Engineer: The target is an integrase/recombinase from Crocosphaera.
Target sequence: MMNLKEQSKEKFLTTEEIQVLFNDGFTSEQERVFFGVMLFTGCHLHEACALETADVYDESGLVRDGIIIRNKNTLKTRIIPVCEPLRKLLSKYSLNRQERYLFPEESGGHIQSKTASRILKKACEKVGLLNVDTNIFRKTMVAQMMNRKTPFIS
Starting binder: DIDDFFEYLLNGDAKQFLKLLIKLLKEIAKDGDSDDAAFQALQYWNQFMENLKKNDSDIDKEDYKELKSLVNKFYKKVMESDDDE

Modelled complex:
Amino acid sequence: MMNLKEQSKEKFLTTEEIQVLFNDGFTSEQERVFFGVMLFTGCHLHEACALETADVYDESGLVRDGIIIRNKNTLKTRIIPVCEPLRKLLSKYSLNRQERYLFPEESGGHIQSKTASRILKKACEKVGLLNVDTNIFRKTMVAQMMNRKTPFIS
Amino acid sequence: DIDDFFEYLLNGDAKQFLKLLIKLLKEIAKDGDSDDAAFQALQYWNQFMENLKKNDSDIDKEDYKELKSLVNKFYKKVMESDDDE
């Protein structure tokens, strides 16, 4: 290691680590879709939690070409192109398209950031991945894009 | 128009679209260099490269060189971000 700053900021997941995390770490469809959205869009945790079905699916229930990411803290929005692996993941997602939130909770709202953080931590511990936080998804996707690979999630 | 942009990004002639993409990425760069904007720019570039590969299009060398320069700027922004969010 040549530089401690570079060492700490160069961490990202390999293709194998992504596959292990998604196949063996996450235990439900909702978990895989949630973190698949985070991986392929690079959105912040609170943005993923608050996603609405209308920002992802059109009126016919088909996945949009670009999904709308809304940030409640900055009040900014951005549109992210839907790559083919993400389109497949969202197309197969068994959610009733009439649900308001992409990731609904039994209590009537959406999944909480705290809950999603706990799920990620538990999944990473299960498969032996250390020092994983939500910033690792954005850096992982950038590394994949620079190598001209799209992460595959089965 | 955003709908036209995605149509060109996904299906368009890469030669014509490359100049539009460069113009868009320059506008994103002016928007304050946020990590979110930089990542969005990289995603647009990545989709363009997939379209270029699919269509086997011929593109202008100078435009491609300019595109690579912008992409490197956004790459550095995203990879050099502190985790102080």
The structures are computed models, and every effect on binding comes from computational scoring of the interface, not from an experiment.

Engineer: Take D35Q/M49I, both on helix 3 of the binder. How does that design fare?

Analyst: It is predicted to bind worse, so the starting design remains the running best. Position 35 only grazes target R138, before and after. M49 lies against target R148, and I49 still does. Elsewhere, L10 loses target D65 and F39 loses target M145. The local contacts hardly change, so they don't explain the drop.

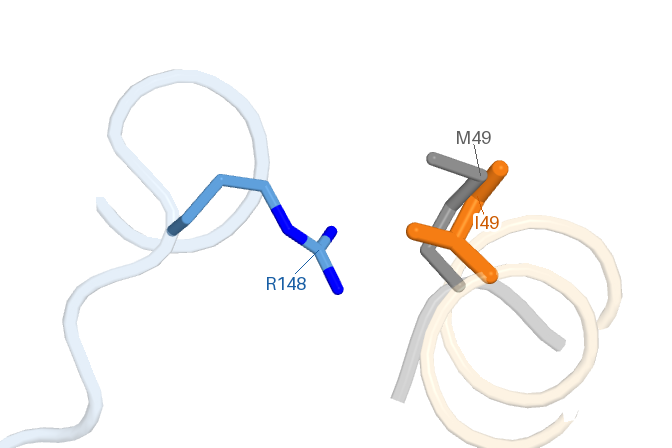
M49I beside target R148, with the old side chain in gray, the new one in orange and the target in blue. Only one of the repeated predictions is pictured each time, with dashes for its possible hydrogen bonds; the text goes by what most predictions agree on, which may be fewer bonds.

Engineer: What about L42I/W45F, also on helix 3?

Analyst: This design is predicted to bind far worse and is dropped. I42 keeps target V142 and adds M145. W45 covers target M145 and M146, whereas F45 has only a slight touch on M146. The smaller aromatic ring probably fills this nonpolar patch less well, though the two mutations aren't separated.

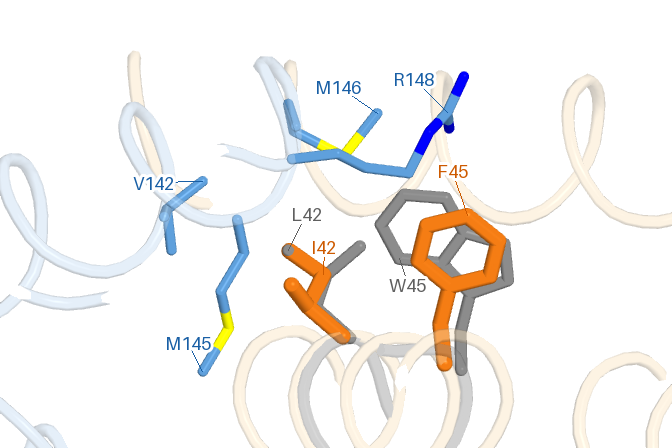
W45F and L42I near target V142, M145, M146 and R148.

Engineer: Next is D3N/Q43I, with position 3 on helix 1 and position 43 on helix 3.

Analyst: That one is predicted to bind better, and both mutations carry forward into a new running best. Residue 3 has no steady target contact in either form. Q43 hydrogen-bonds through its side chain to the backbone of target F40 and lies against I80 and P81. I43 gives up that bond and sits against P81 and M145. A nonpolar side chain plausibly suits these nonpolar neighbors better.

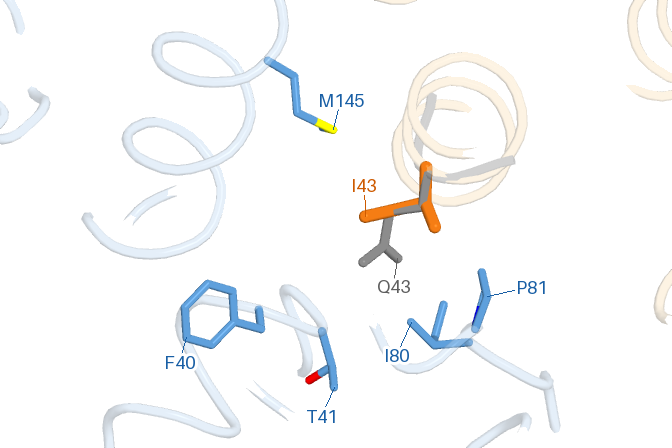
Q43I near target F40, T41, I80, P81 and M145.

Engineer: Now D36Y/F39V/N46Y on helix 3, together with M79I on helix 4.

Analyst: Worse binding is predicted, and the running best stands. D36 pairs its negative charge with target R78 and R138 and hydrogen-bonds to H44, despite sitting near the like-charged E47. Y36 keeps contact with H44 and R78 but has no charge to offer. V39 retains only R138 from a wide set of contacts, Y46 loses R148, and I79 keeps only K139. The lost charge pairing is a likely contributor, but four mutations changed together.

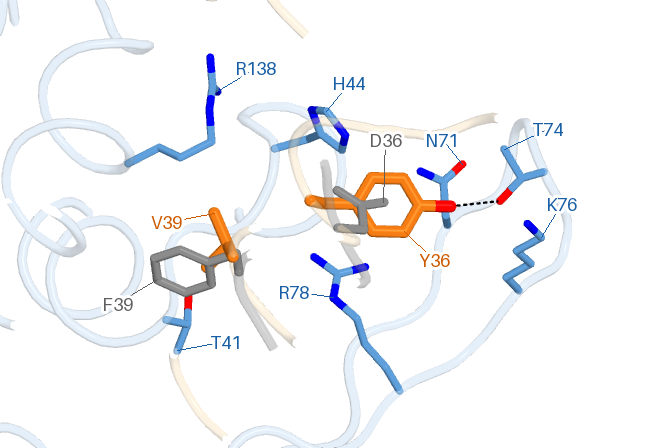
D36Y and F39V near target T41, H44, N71, T74, K76, R78 and R138.

Engineer: And F39A/N55L on helix 3 with Y64L on helix 4?

Analyst: The prediction is worse binding, so nothing carries over. F39 touches target T41, G42, R138, M141 and V142, while A39 reaches only R138. Residues 55 and 64 have no steady target contact before or after. F6, on helix 1, also loses D65, G66 and I79. The contacts don't show which mutation matters most.

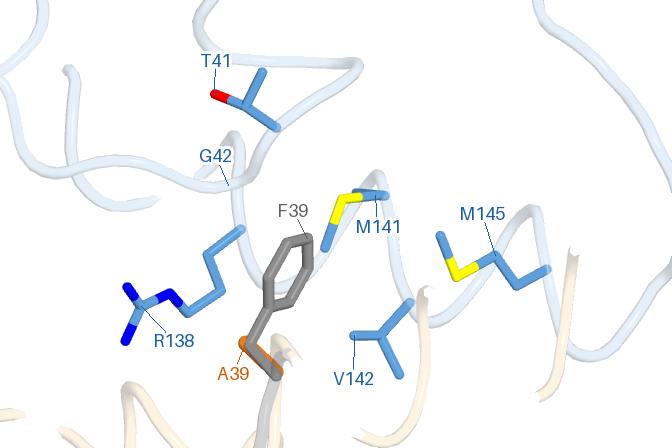
F39A near target T41, G42, R138, M141, V142 and M145.

Engineer: Consider L10N on helix 1, D36S on helix 3, V71W on helix 4 and D83N in the tail loop.

Analyst: This design is predicted to bind worse and is set aside. S36 still hydrogen-bonds to target H44 and touches R78, but the salt bridges to R78 and R138 are gone. W71 meets M146 just as V71 does, N10 has no steady contact, and N83 swaps H44 for a backbone hydrogen bond to N135. Losing the negative charge at 36 probably hurts, though it isn't tested alone.

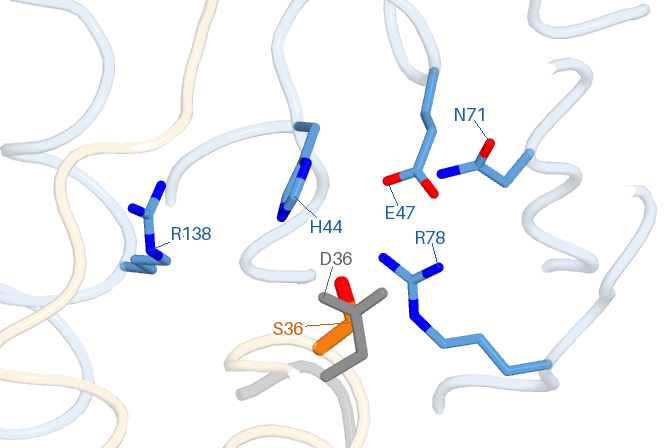
D36S near target H44, E47, N71, R78 and R138.

Engineer: How about D35P/W45R/E50D, all on helix 3?

Analyst: It is predicted to bind about the same, and the running best is kept. P35 loses a backbone hydrogen bond to target R138. W45 covers M145, M146 and R148, while R45 merely brings a like charge near R148. D50 preserves E50's salt bridge with R148. Why these losses cost so little isn't clear from the contacts.

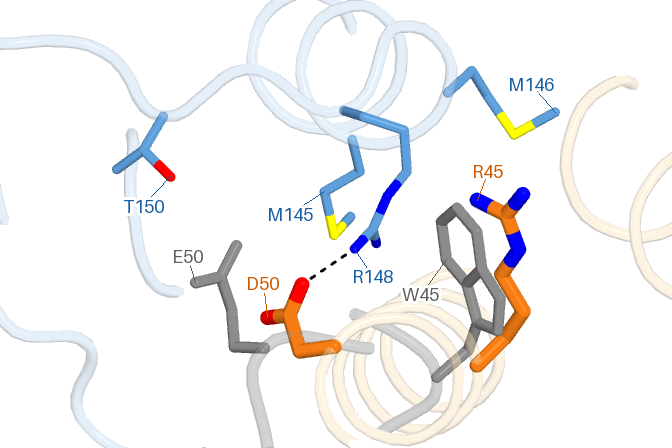
W45R and E50D near target M145, M146, R148 and T150.

Engineer: Then N46F/Q47M/K53E, again on helix 3.

Analyst: Better binding is predicted, and all three mutations join the running best. N46 touches target M145 and hydrogen-bonds to R148; F46 spreads over M145, R148, T150 and F152. Q47 and K53 have no steady contacts, but M47 reaches P81 and F152, and E53 forms a salt bridge with R148. The added nonpolar surface and the opposite charge are both plausible sources of the gain, which can't be divided among them.

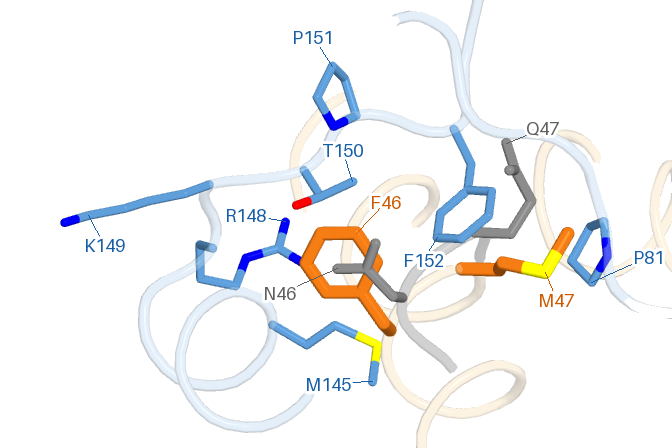
N46F and Q47M near target P81, M145, R148, K149, T150, P151 and F152.

Engineer: What does K26N on helix 2 do, combined with V78I/M79Q on helix 4?

Analyst: The design is predicted to bind far worse, and none of it is kept. Residue 26 has no steady contact either way. I78 keeps target V142 but loses R138. M79 rests on F12, K139 and V142, whereas Q79 has no steady contact. The whole pose shifts as well, so the contacts can't assign the drop to one mutation.

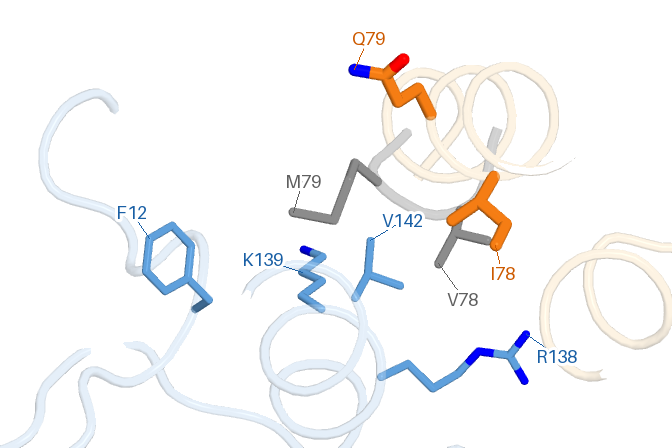
M79Q and V78I near target F12, R138, K139 and V142.

Engineer: Try N51S on helix 3 with E85M at the end of the tail loop.

Analyst: Predicted binding is worse, leaving the running best unchanged. Residue 51 has no steady contact in either form. E85 has a slight touch on target H44 and H46, and M85 has none. M49 also loses its backbone hydrogen bond to R148. An acid near two histidines may help a little, but the evidence is thin.

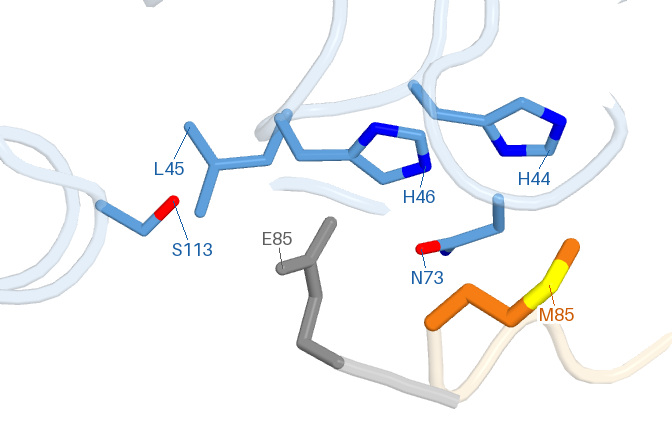
E85M near target H44, L45, H46, N73 and S113.

Engineer: Here is another helix 3 set: D36Y/F46W/E50D/E53N.

Analyst: It is predicted to bind far worse and goes no further. Y36 touches target H44, E47 and R78 and hydrogen-bonds to N71, but D36's salt bridges to R78 and R138 vanish. W46 loses R148 and T150. D50 drops E50's contacts with P151, F152 and I153, and N53 loses the salt bridge to R148. The likeliest common cost is negative charge removed from beside arginines.

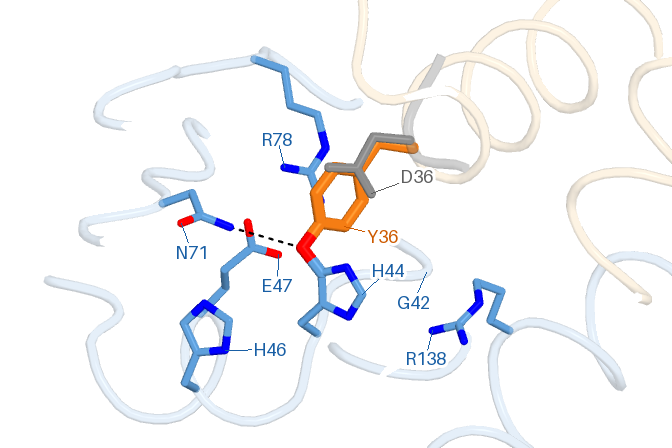
D36Y near target G42, H44, H46, E47, N71, R78 and R138.

Engineer: Now N11D in the loop after helix 1, F39A/E50D on helix 3 and M79Q on helix 4.

Analyst: This combination is predicted to bind better, so all four mutations carry forward. A39 keeps only target R138 from F39's contacts, D50 loses E50's contacts around F152, and residue 11 touches nothing steadily. Q79 trades F12 for a side-chain hydrogen bond to the backbone of K139. The pose shifts, and N3 now hydrogen-bonds to the backbone of T77 and I79. Those new polar contacts may offset the losses, but no single mutation can claim the gain.

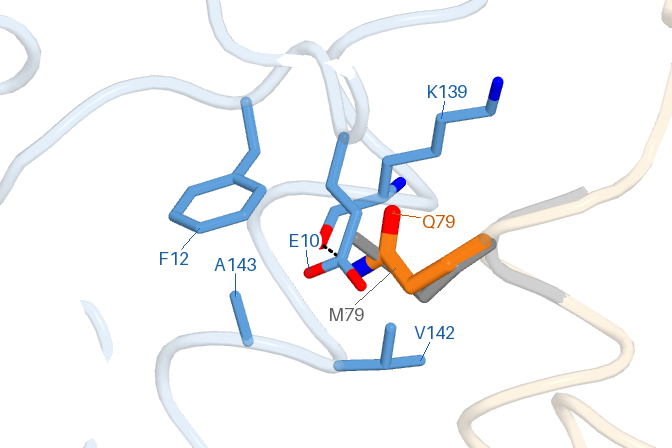
M79Q near target E10, F12, K139, V142 and A143.

Engineer: On that background, what about L10K on helix 1 and E62K on helix 4?

Analyst: Worse binding is predicted, and both are left out. L10 lies against target D65, and K10 replaces that with a salt bridge. Residue 62 has no steady contact. Meanwhile N3 loses T77 and I79, which may outweigh the new charge pair.

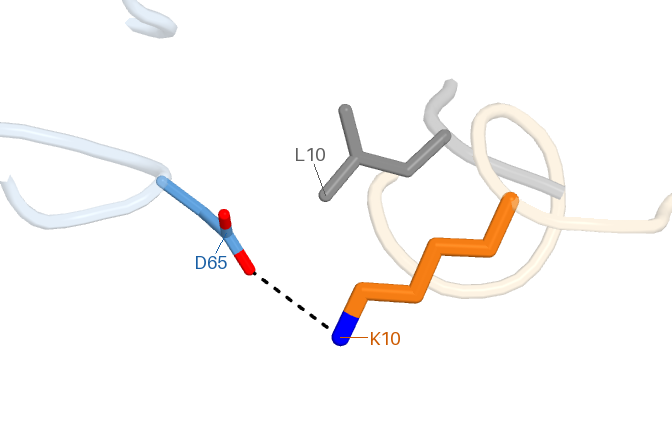
L10K near target D65, with the old binder laid onto the new pose.

Engineer: And F6M on helix 1, A39R/F46Y on helix 3 and E85R in the tail?

Analyst: The design is predicted to bind far worse, so the running best holds. M6 keeps target D65, G66 and P81 but loses I79. R39 gains M141 and V142, yet puts a positive charge beside R138. Y46 keeps F46's contacts, and R85 moves from the H44 region to a faint touch on K139. The pose shifts and N3 loses its contacts. Repulsion at position 39 is a reasonable suspect, not an isolated cause.

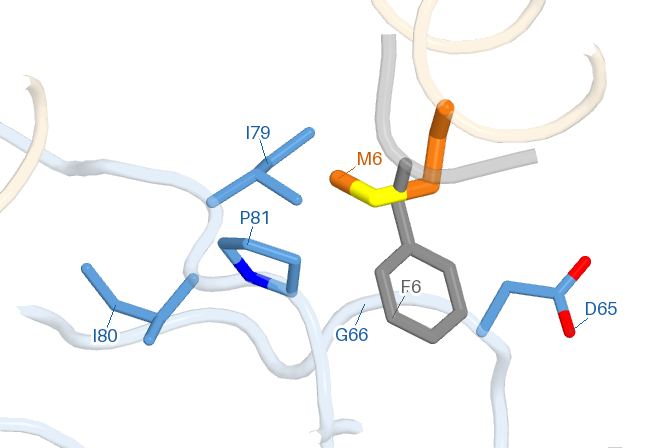
F6M near target D65, G66, I79, I80 and P81, with the old binder laid onto the new pose.

Engineer: What happens with F46L on helix 3 and V78N on helix 4?

Analyst: Far worse binding is predicted, and neither mutation stays. F46 covers target M145 and R148, but L46 reaches only M145. V78 sits firmly on R138 and V142, where N78 has just a light touch. Polar asparagine probably suits V142 poorly, though the smaller side chain at 46 may also contribute.

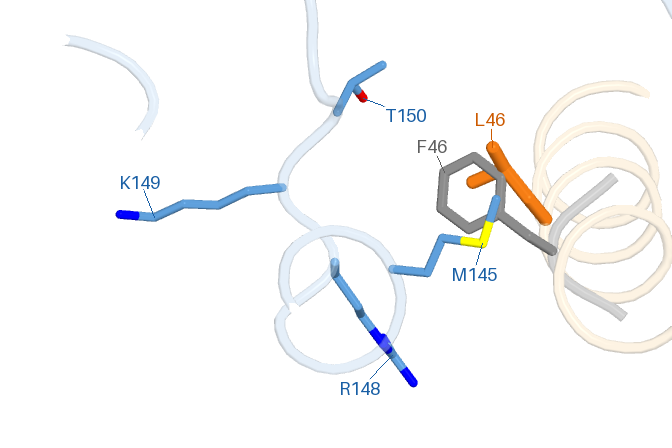
F46L near target M145, R148, K149 and T150.

Engineer: Then L10F on helix 1 with A39I on helix 3.

Analyst: It is predicted to bind worse and is not adopted. F10 loses target D65, while I39 extends from R138 to G42 and M141. N3 again loses T77 and I79. The extra contacts at 39 don't explain the result; the losses on helix 1 may.

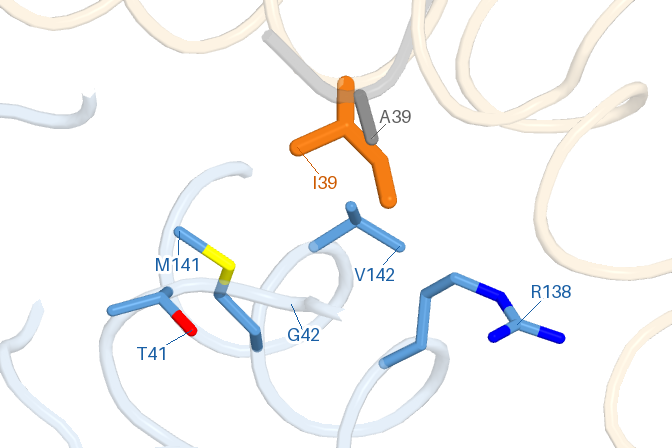
A39I near target T41, G42, R138, M141 and V142.

Engineer: How does I43E on helix 3 do, alongside D83M in the tail loop?

Analyst: This design is predicted to bind far worse and is rejected. E43 still touches target I80, P81, M141 and M145, and adds T41. M83 turns a slight touch into firm contact with H44, N135 and R138. The contacts survive, so a charge placed among mostly nonpolar side chains is the likely problem.

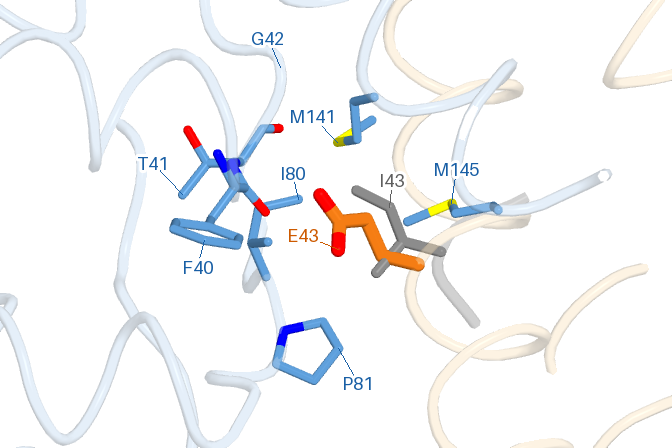
I43E near target F40, T41, G42, I80, P81, M141 and M145.

Engineer: Which design ends up best, and what does it carry?

Analyst: It is the one made by N11D/F39A/E50D/M79Q, on top of D3N/Q43I and N46F/Q47M/K53E. It is predicted to bind far better than the starting design.
Final binder: DINDFFEYLLDGDAKQFLKLLIKLLKEIAKDGDSDDAAAQALIYWFMFMDNLEKNDSDIDKEDYKELKSLVNKFYKKVQESDDDE

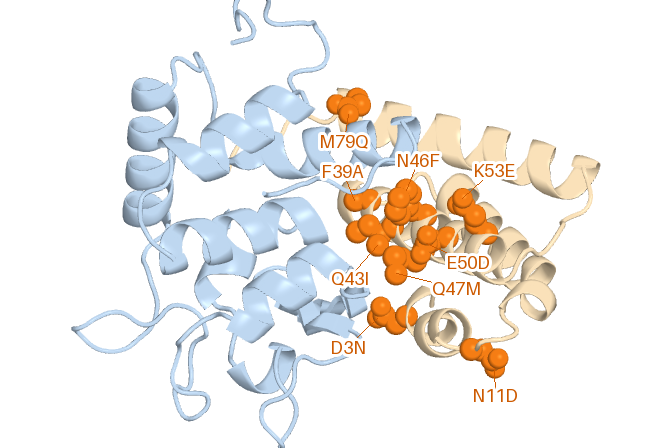
The whole final complex, with the target in pale blue, the binder in pale orange and the side chains that differ from the start as orange spheres.

Engineer: So what does this target want from a binder?

Analyst: The predictions favor a helix 3 that mixes nonpolar side chains with well-placed acids. Position 36 wants aspartate facing target R78 and R138; every design that replaces it is predicted to be worse. Position 43 favors isoleucine against I80, P81, M141 and M145, and glutamate there looks costly. Position 46 favors phenylalanine over M145 and R148, since tyrosine, tryptophan and leucine appear only in worse designs. An acid at 53 also looks useful near R148.

On the flanking helices, the predictions favor keeping F6 and L10 by D65 and the strand around I79, and V78 against V142. N3's hydrogen bonds to the backbone of T77 and I79 look worth protecting.

Some positions stay uncertain. Alanine at 39 and glutamine at 79 each occur in both better and worse designs, so their value seems to depend on the background. W45 looks useful, yet arginine there once costs almost nothing. What to avoid is clearer: positive charge beside R138, negative charge in the nonpolar patch around M145, and loss of the acid at 36. Most of these mutations were tested in groups, so each lesson is a lead rather than a proof.